# A minibinder against a mycobacterial DUF222 protein

A threonine near the end of a helix lay at the centre of this site, flanked by small nonpolar side chains on one side and a basic stretch on the other. The target was a DUF222 domain-containing protein from Mycobacterium, and its designed partner was a 70-residue minibinder.

Target sequence: MRNLLFAQPEAPPPPAAIEIIGALEQARLLLGDGPGLAKHHAIDWVDGWPCYCLVAAITHASRTKQIRDAAIQAVMRALPGALIAKGLRPSSCRRIEDFNDHPSTTVEDAKTVLQRAKSYAGSVAA

Starting binder: QNTLAKARYKDKNGKDVTETAYIFEDGDATLFFKEYSPKPETATIILPDGTEKEVPVESEFDGEYATVKV

All structures were predicted, and each mutation's effect was inferred from a model's assessment of the interface rather than measured.

The binder's sheet initially laid Y22, F24 and F32 against the helix carrying target T59, while N2 reached the backbone at its end. Each mutant was made from the baseline, the best design up to that point, which changed only where stated. Residues below belong to the binder unless labelled as the target's.

## F to I at position 24, F to L at 61, D to L at 62, T to W at 67

F24 had rested against target T59, T64, K65 and R68, the last two also touched by T67. D62 had paired with target R95, while F61 had no steady partner. The mutant scored far below the baseline and could not be placed confidently, leaving the responsible mutation unidentified.

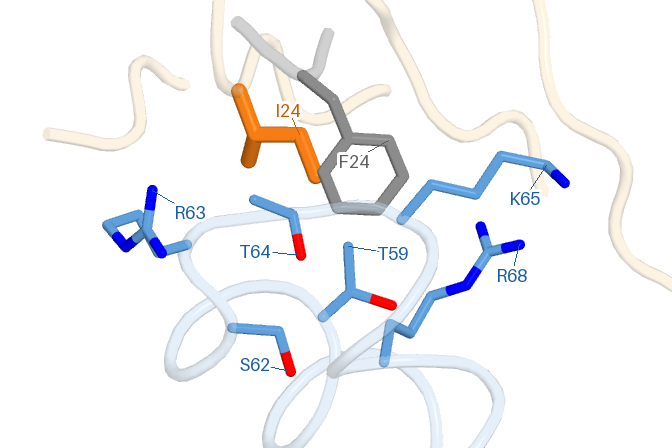
F to I at position 24 near target T59 and K65, with the old side chain gray, the new orange and target residues blue. Throughout, dashed lines are the polar contacts of just the one model drawn; the text follows the consensus of the predictions, so the two can differ.

## F to Y at position 32, K to H at 34

F32 had covered target A42, V55 and A56, and K34 had touched target H41. The calculation disfavored the pair. Those contacts survived, and Y32 added a hydrogen bond to target T59, but T20 and Y36 lost contacts. Burying a hydroxyl may have cost more than the bond returned, although neither mutation was tested alone.

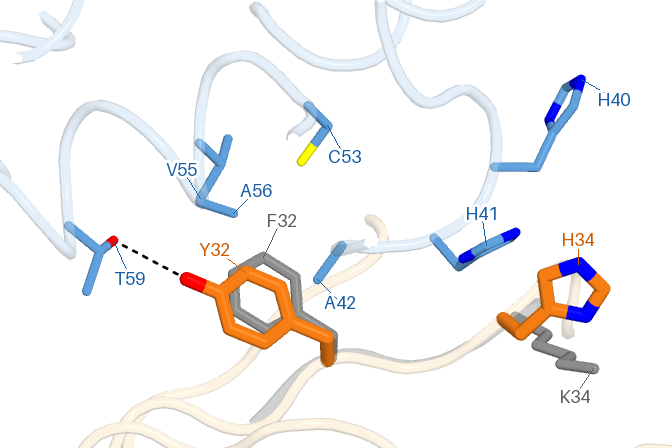
F to Y at position 32 and K to H at 34, near target H41, V55 and T59.

## D to E at position 28

D28 had only grazed target K65. This mutant scored below the baseline. The longer glutamate formed a salt bridge with that lysine, but T20, Y22 and Y36 each lost a packing contact. An ion pair competing with water perhaps offered too little compensation.

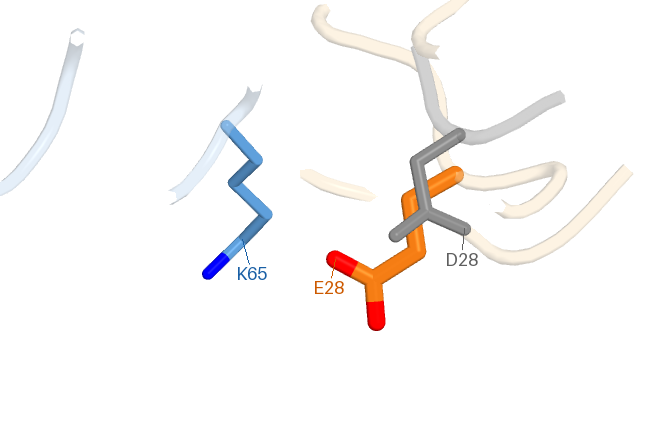
D to E at position 28, beside target K65.

## N to S at position 2

N2 had hydrogen-bonded to the backbone of target T59, H60 and S62. Serine was favored by the calculation and entered the baseline. Its hydroxyl bonded to the backbone of target T59 and H60, while its own backbone paired with target H60 and S62. The shorter side chain probably let the main chains approach, and Q1 now lay against target H60 and A61.

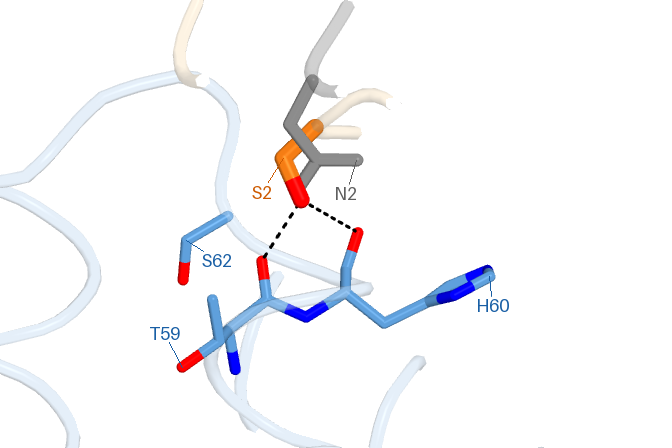
N to S at position 2, beside target T59, H60 and S62.

## F to V at position 24

F24 had spanned target T59, S62 through K65, and R68. The mutant fell far below the baseline, with no reliable placement. Valine is nonpolar too, but short and branched, so the ring's reach and flat face were probably what this surface required.

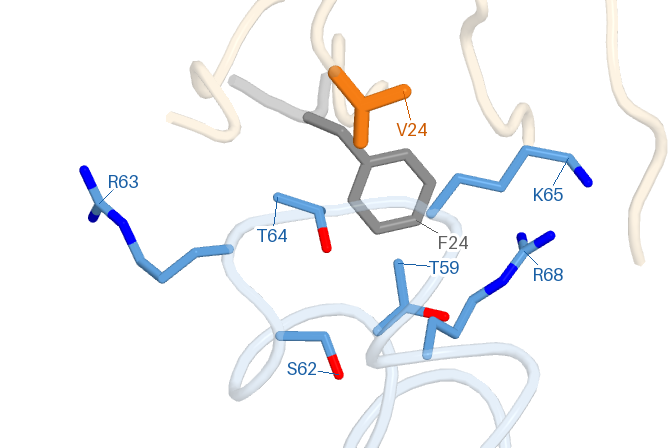
F to V at position 24, near target T59, T64 and K65.

## E to F at position 64

E64 had touched target E97, close to the like charge of target D101. The mutant scored about level with the baseline and was not retained. F64 met target H41, C53 and E97, while K34 and Y65 each lost a contact, so gains and losses may have cancelled.

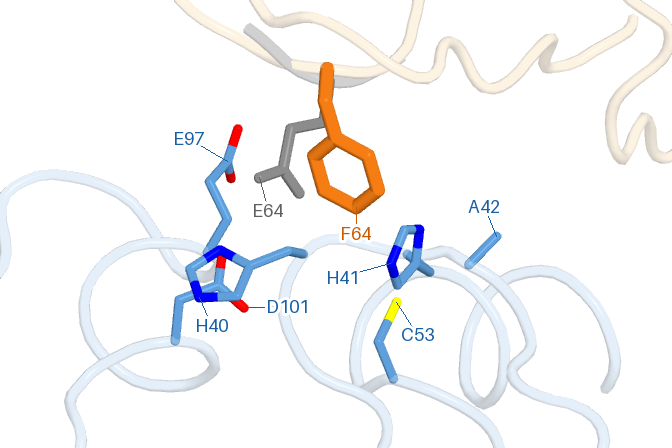
E to F at position 64, near target H41, C53 and E97.

## S to P at position 2, T to E at 30, Y to R at 36, Y to M at 65

S2 had bonded to the target backbone and T30 to target R68. Y36 had brushed target R95, and Y65 had leaned on target V55 and E97. The calculation strongly disfavored this mutant and gave no dependable arrangement. Losing several supports together was a plausible cause.

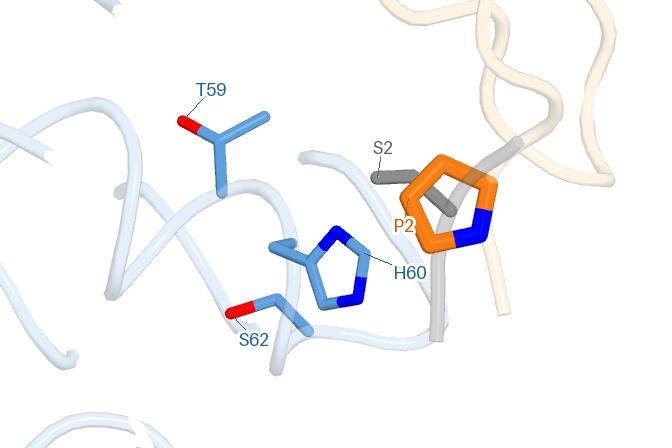
S to P at position 2, near target T59, H60 and S62.

## L to H at position 4, E to D at 35, Y to R at 36, E to Q at 60

L4, E35 and Y36 had lightly touched target I43, H40 and R95, respectively, and E60 had no lasting contact. The result lay far below the baseline. R36 paired with target D101 but approached the positive target R95, and T20 and F24 lost contacts. Repulsion may have contributed, though the contacts hardly explained so large a drop.

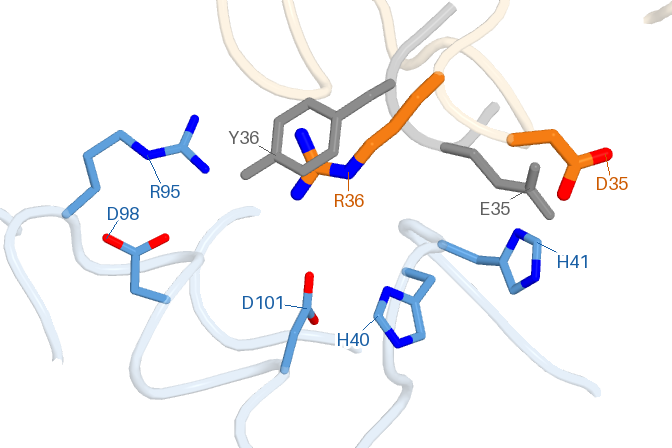
Y to R at position 36 and E to D at 35, near target H40, R95 and D101.

## Q to L at position 1, F to E at 24, T to D at 30, F to E at 32

Q1 had touched target H60 and A61, T30 had bonded to target R68, and both rings had covered the central helix. Strongly disfavored, the mutant had no trustworthy pose. Carboxylates are costly to remove from water and probably made poor substitutes for the rings.

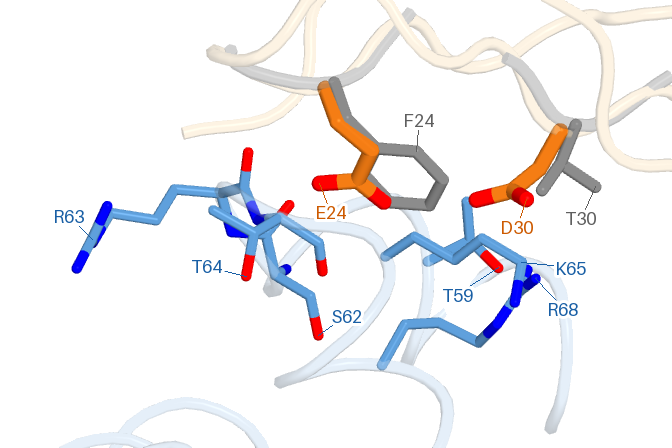
F to E at position 24 and T to D at 30, overlaid on the earlier pose near target T59 and R68.

## Y to F at position 22, T to D at 67

Y22 had lain on target A56, T59 and H60, hydrogen-bonding to the histidine, and T67 had touched target K65. The mutant scored above the baseline and replaced it. F22 kept the packing, D67 formed a salt bridge with target R68 despite nearby target D69, and L4 settled against target I43 and W45. The hydroxyl appeared dispensable, but either mutation could have supplied the gain.

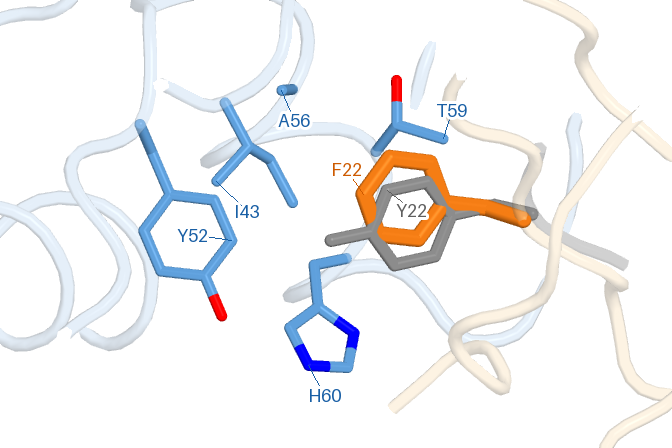
Y to F at position 22, beside target A56, T59 and H60.

## F to S at position 22

F22 had covered target A56, T59 and H60. Serine was disfavored. It scarcely reached the latter two, and L4, T20 and F24 each lost a contact. Despite new contacts elsewhere, the small side chain probably left this patch underfilled.

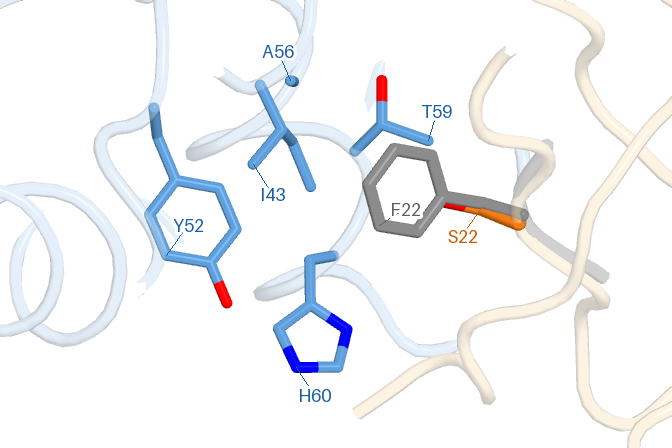
F to S at position 22, near target A56, T59 and H60.

## S to N at position 2, T to N at 20, F to L at 22, D to T at 67

S2 and F22 had engaged the region around target H60, T20 had touched target A42 and I43, and D67 had paired with target R68. This combination scored far below the baseline. L22 kept the ring's partners and N20 bonded to target W45, but the main-chain pairing and salt bridge disappeared. Reversing the favored serine mutation likely explained part of the loss.

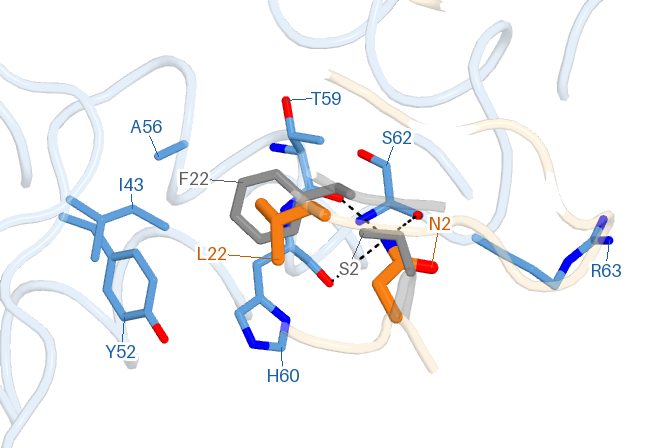
S to N at position 2 and F to L at 22, near target T59, H60 and S62.

## T to I at position 20, F to L at 22, I to F at 46, E to Y at 64

T20 had met target A42 and I43, F22 the central helix, and E64 target E97, while I46 had no steady partner. The calculation disfavored the set. I20 and L22 preserved their partners and Y64 touched target H40, E97 and D101, but L4 left target I43 and W45. Altered shapes on the sheet may have loosened the fit.

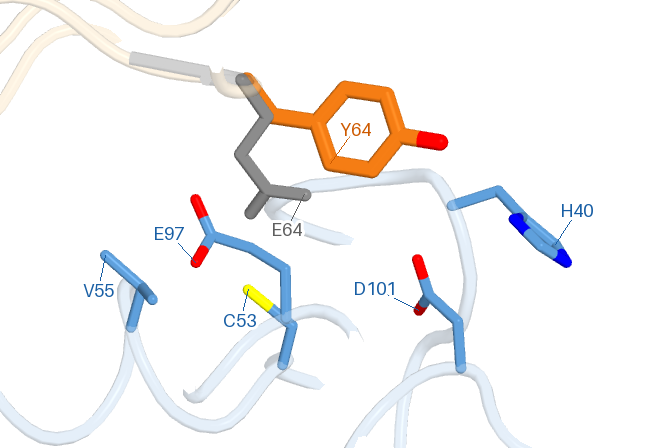
E to Y at position 64, near target H40, E97 and D101.

## F to M at position 32, D to I at 62

F32 had rested on target A42, V55 and A56, and D62 had skimmed target R95. The mutant came in below the baseline. M32 missed target A56, and I62 found no stable contact. A flexible chain perhaps covered this patch less well than a ring, though its effect was not isolated.

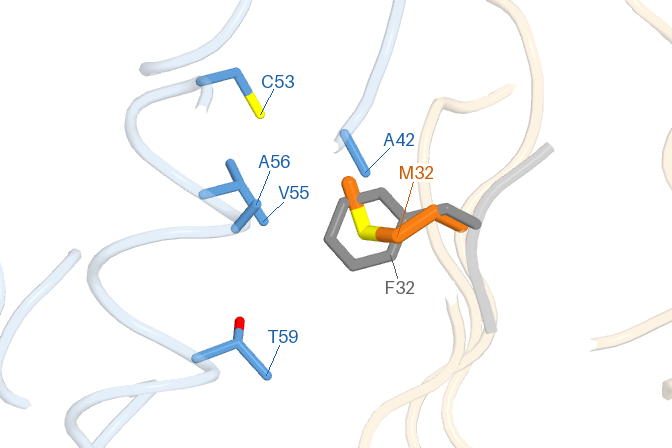
F to M at position 32, near target A42, V55 and A56.

## S to E at position 2

S2 had bonded to the backbone of target T59, H60 and S62. Glutamate was heavily disfavored. It merely leaned on target H60, without those hydrogen bonds. A carboxylate cannot donate as a hydroxyl does, and probably suited the carbonyls at the helix end poorly.

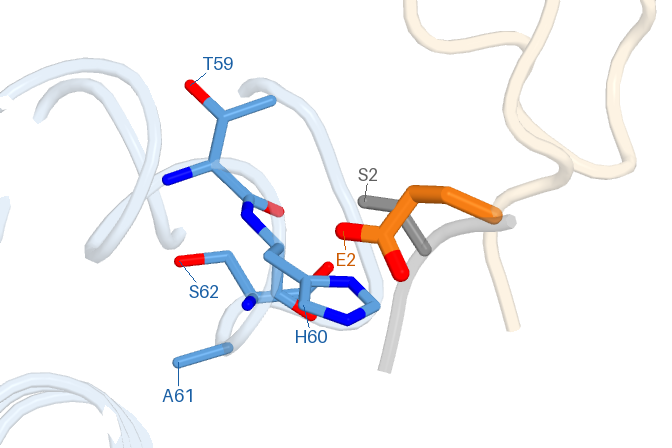
S to E at position 2, near target T59, H60 and S62.

## E to P at position 25, L to F at 47, D to H at 62, E to N at 64

E25 had made a salt bridge and backbone bond with target R63, and L47 had no regular contact. D62 had grazed target R95, and E64 had sat near target E97 and D101. The mutant scored above the baseline, and all four mutations were carried forward. P25 still touched target R63, H62 and N64 made only glancing contacts, F47 made no steady one, and D28 gained a salt bridge to target K65. Removing acids near an acidic patch may have helped, but replacing E64 alone had earlier made little difference.

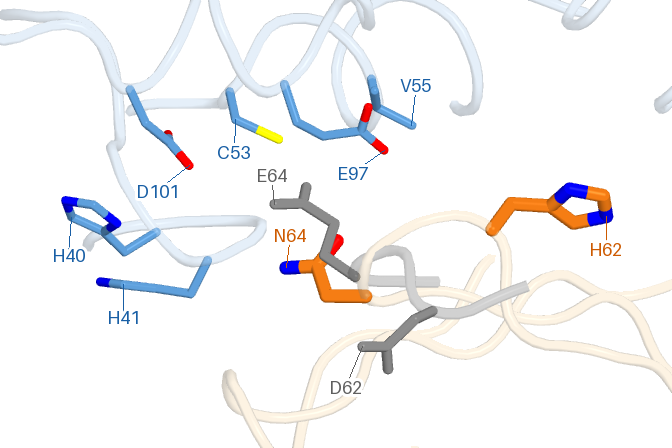
E to N at position 64 and D to H at 62, near target H40, E97 and D101.

## T to R at position 20, F to Q at 24, P to L at 25, Y to E at 65

T20 had contacted target A42 and I43, F24 target T59 and the following loop, P25 target R63, and Y65 target V55. The mutant scored far below the baseline, and its placement was uncertain. Judging from the valine mutant, losing the F24 ring could have been enough.

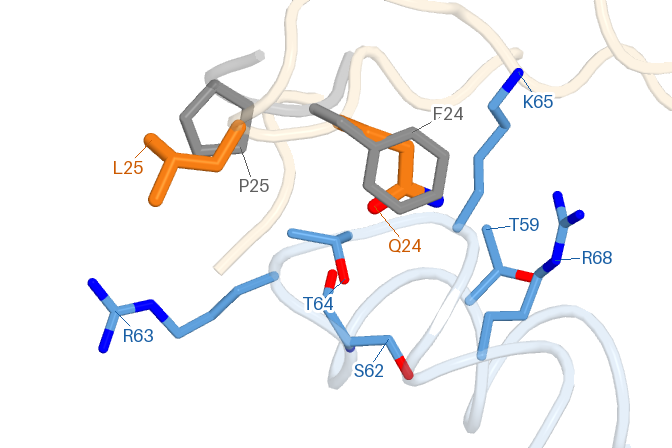
F to Q at position 24 and P to L at 25, near target T59 and R63.

## S to P at position 2

S2 had maintained its hydrogen bonds to target T59, H60 and S62. The calculation disfavored proline, which only rested against target S62, while Q1, F24 and P25 each lost a contact. Having neither a hydroxyl nor a backbone NH, proline presumably could not sustain the network.

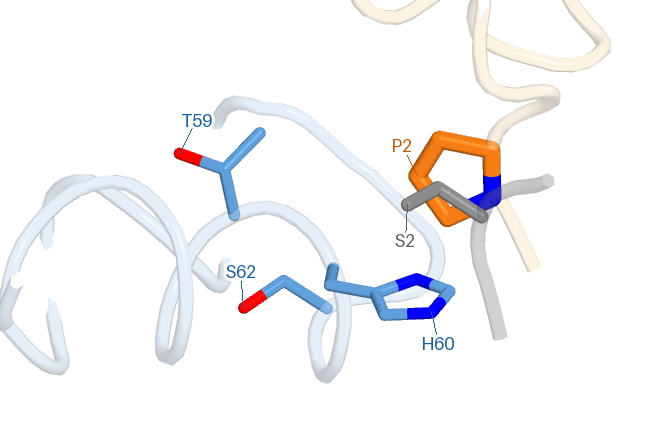
S to P at position 2, beside target T59, H60 and S62.

## H to Y at position 62

H62 had just reached target E97. Tyrosine scored below the baseline. It had no persistent partner, and E35 lost its contacts with target H40. The effect may have been indirect, since contacts at position 62 did not explain it.

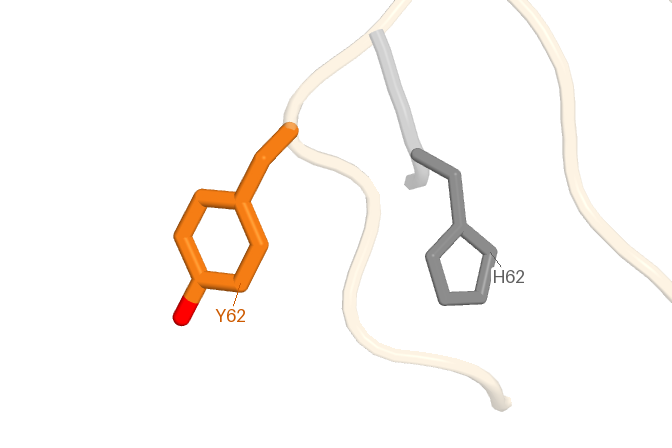
H to Y at position 62, with the old binder overlaid on the new pose and no target residue close enough to draw.

## What the target asked of a binder

The best design scored far above the start. It carried N to S at position 2, Y to F at 22, E to P at 25, L to F at 47, D to H at 62, E to N at 64 and T to D at 67.

Final binder: QSTLAKARYKDKNGKDVTETAFIFPDGDATLFFKEYSPKPETATIIFPDGTEKEVPVESEFHGNYADVKV

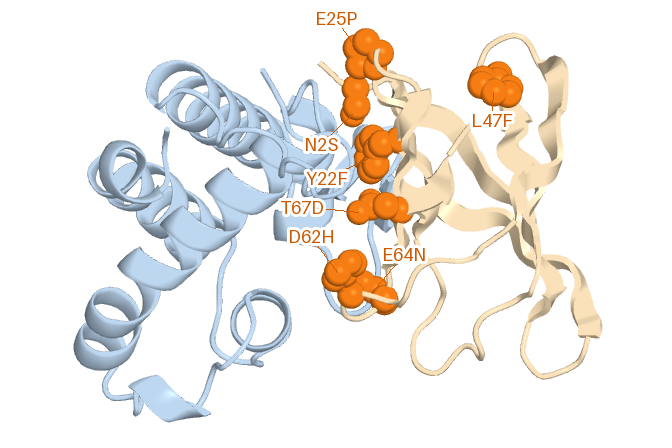
The final complex, with the target pale blue, the binder pale orange and mutated side chains as orange spheres.

The predictions favored a small hydrogen-bond donor, serine, at position 2, against the backbone of target T59, H60 and S62. They also favored phenylalanine at positions 22, 24 and 32, covering the central helix and adjoining loops, with the strongest evidence at 24 and the least direct at 32. Around this core, L4, T20 and Y65 supplied packing, while aspartates at 28 and 67 paired with target K65 and R68.

The predictions disfavored shrinking the rings and placing glutamate or proline at position 2. Aromatic side chains at 62 or 64 brought no predicted gain when tyrosine or phenylalanine was tried alone, and a new salt bridge was no assured benefit when packing was lost elsewhere.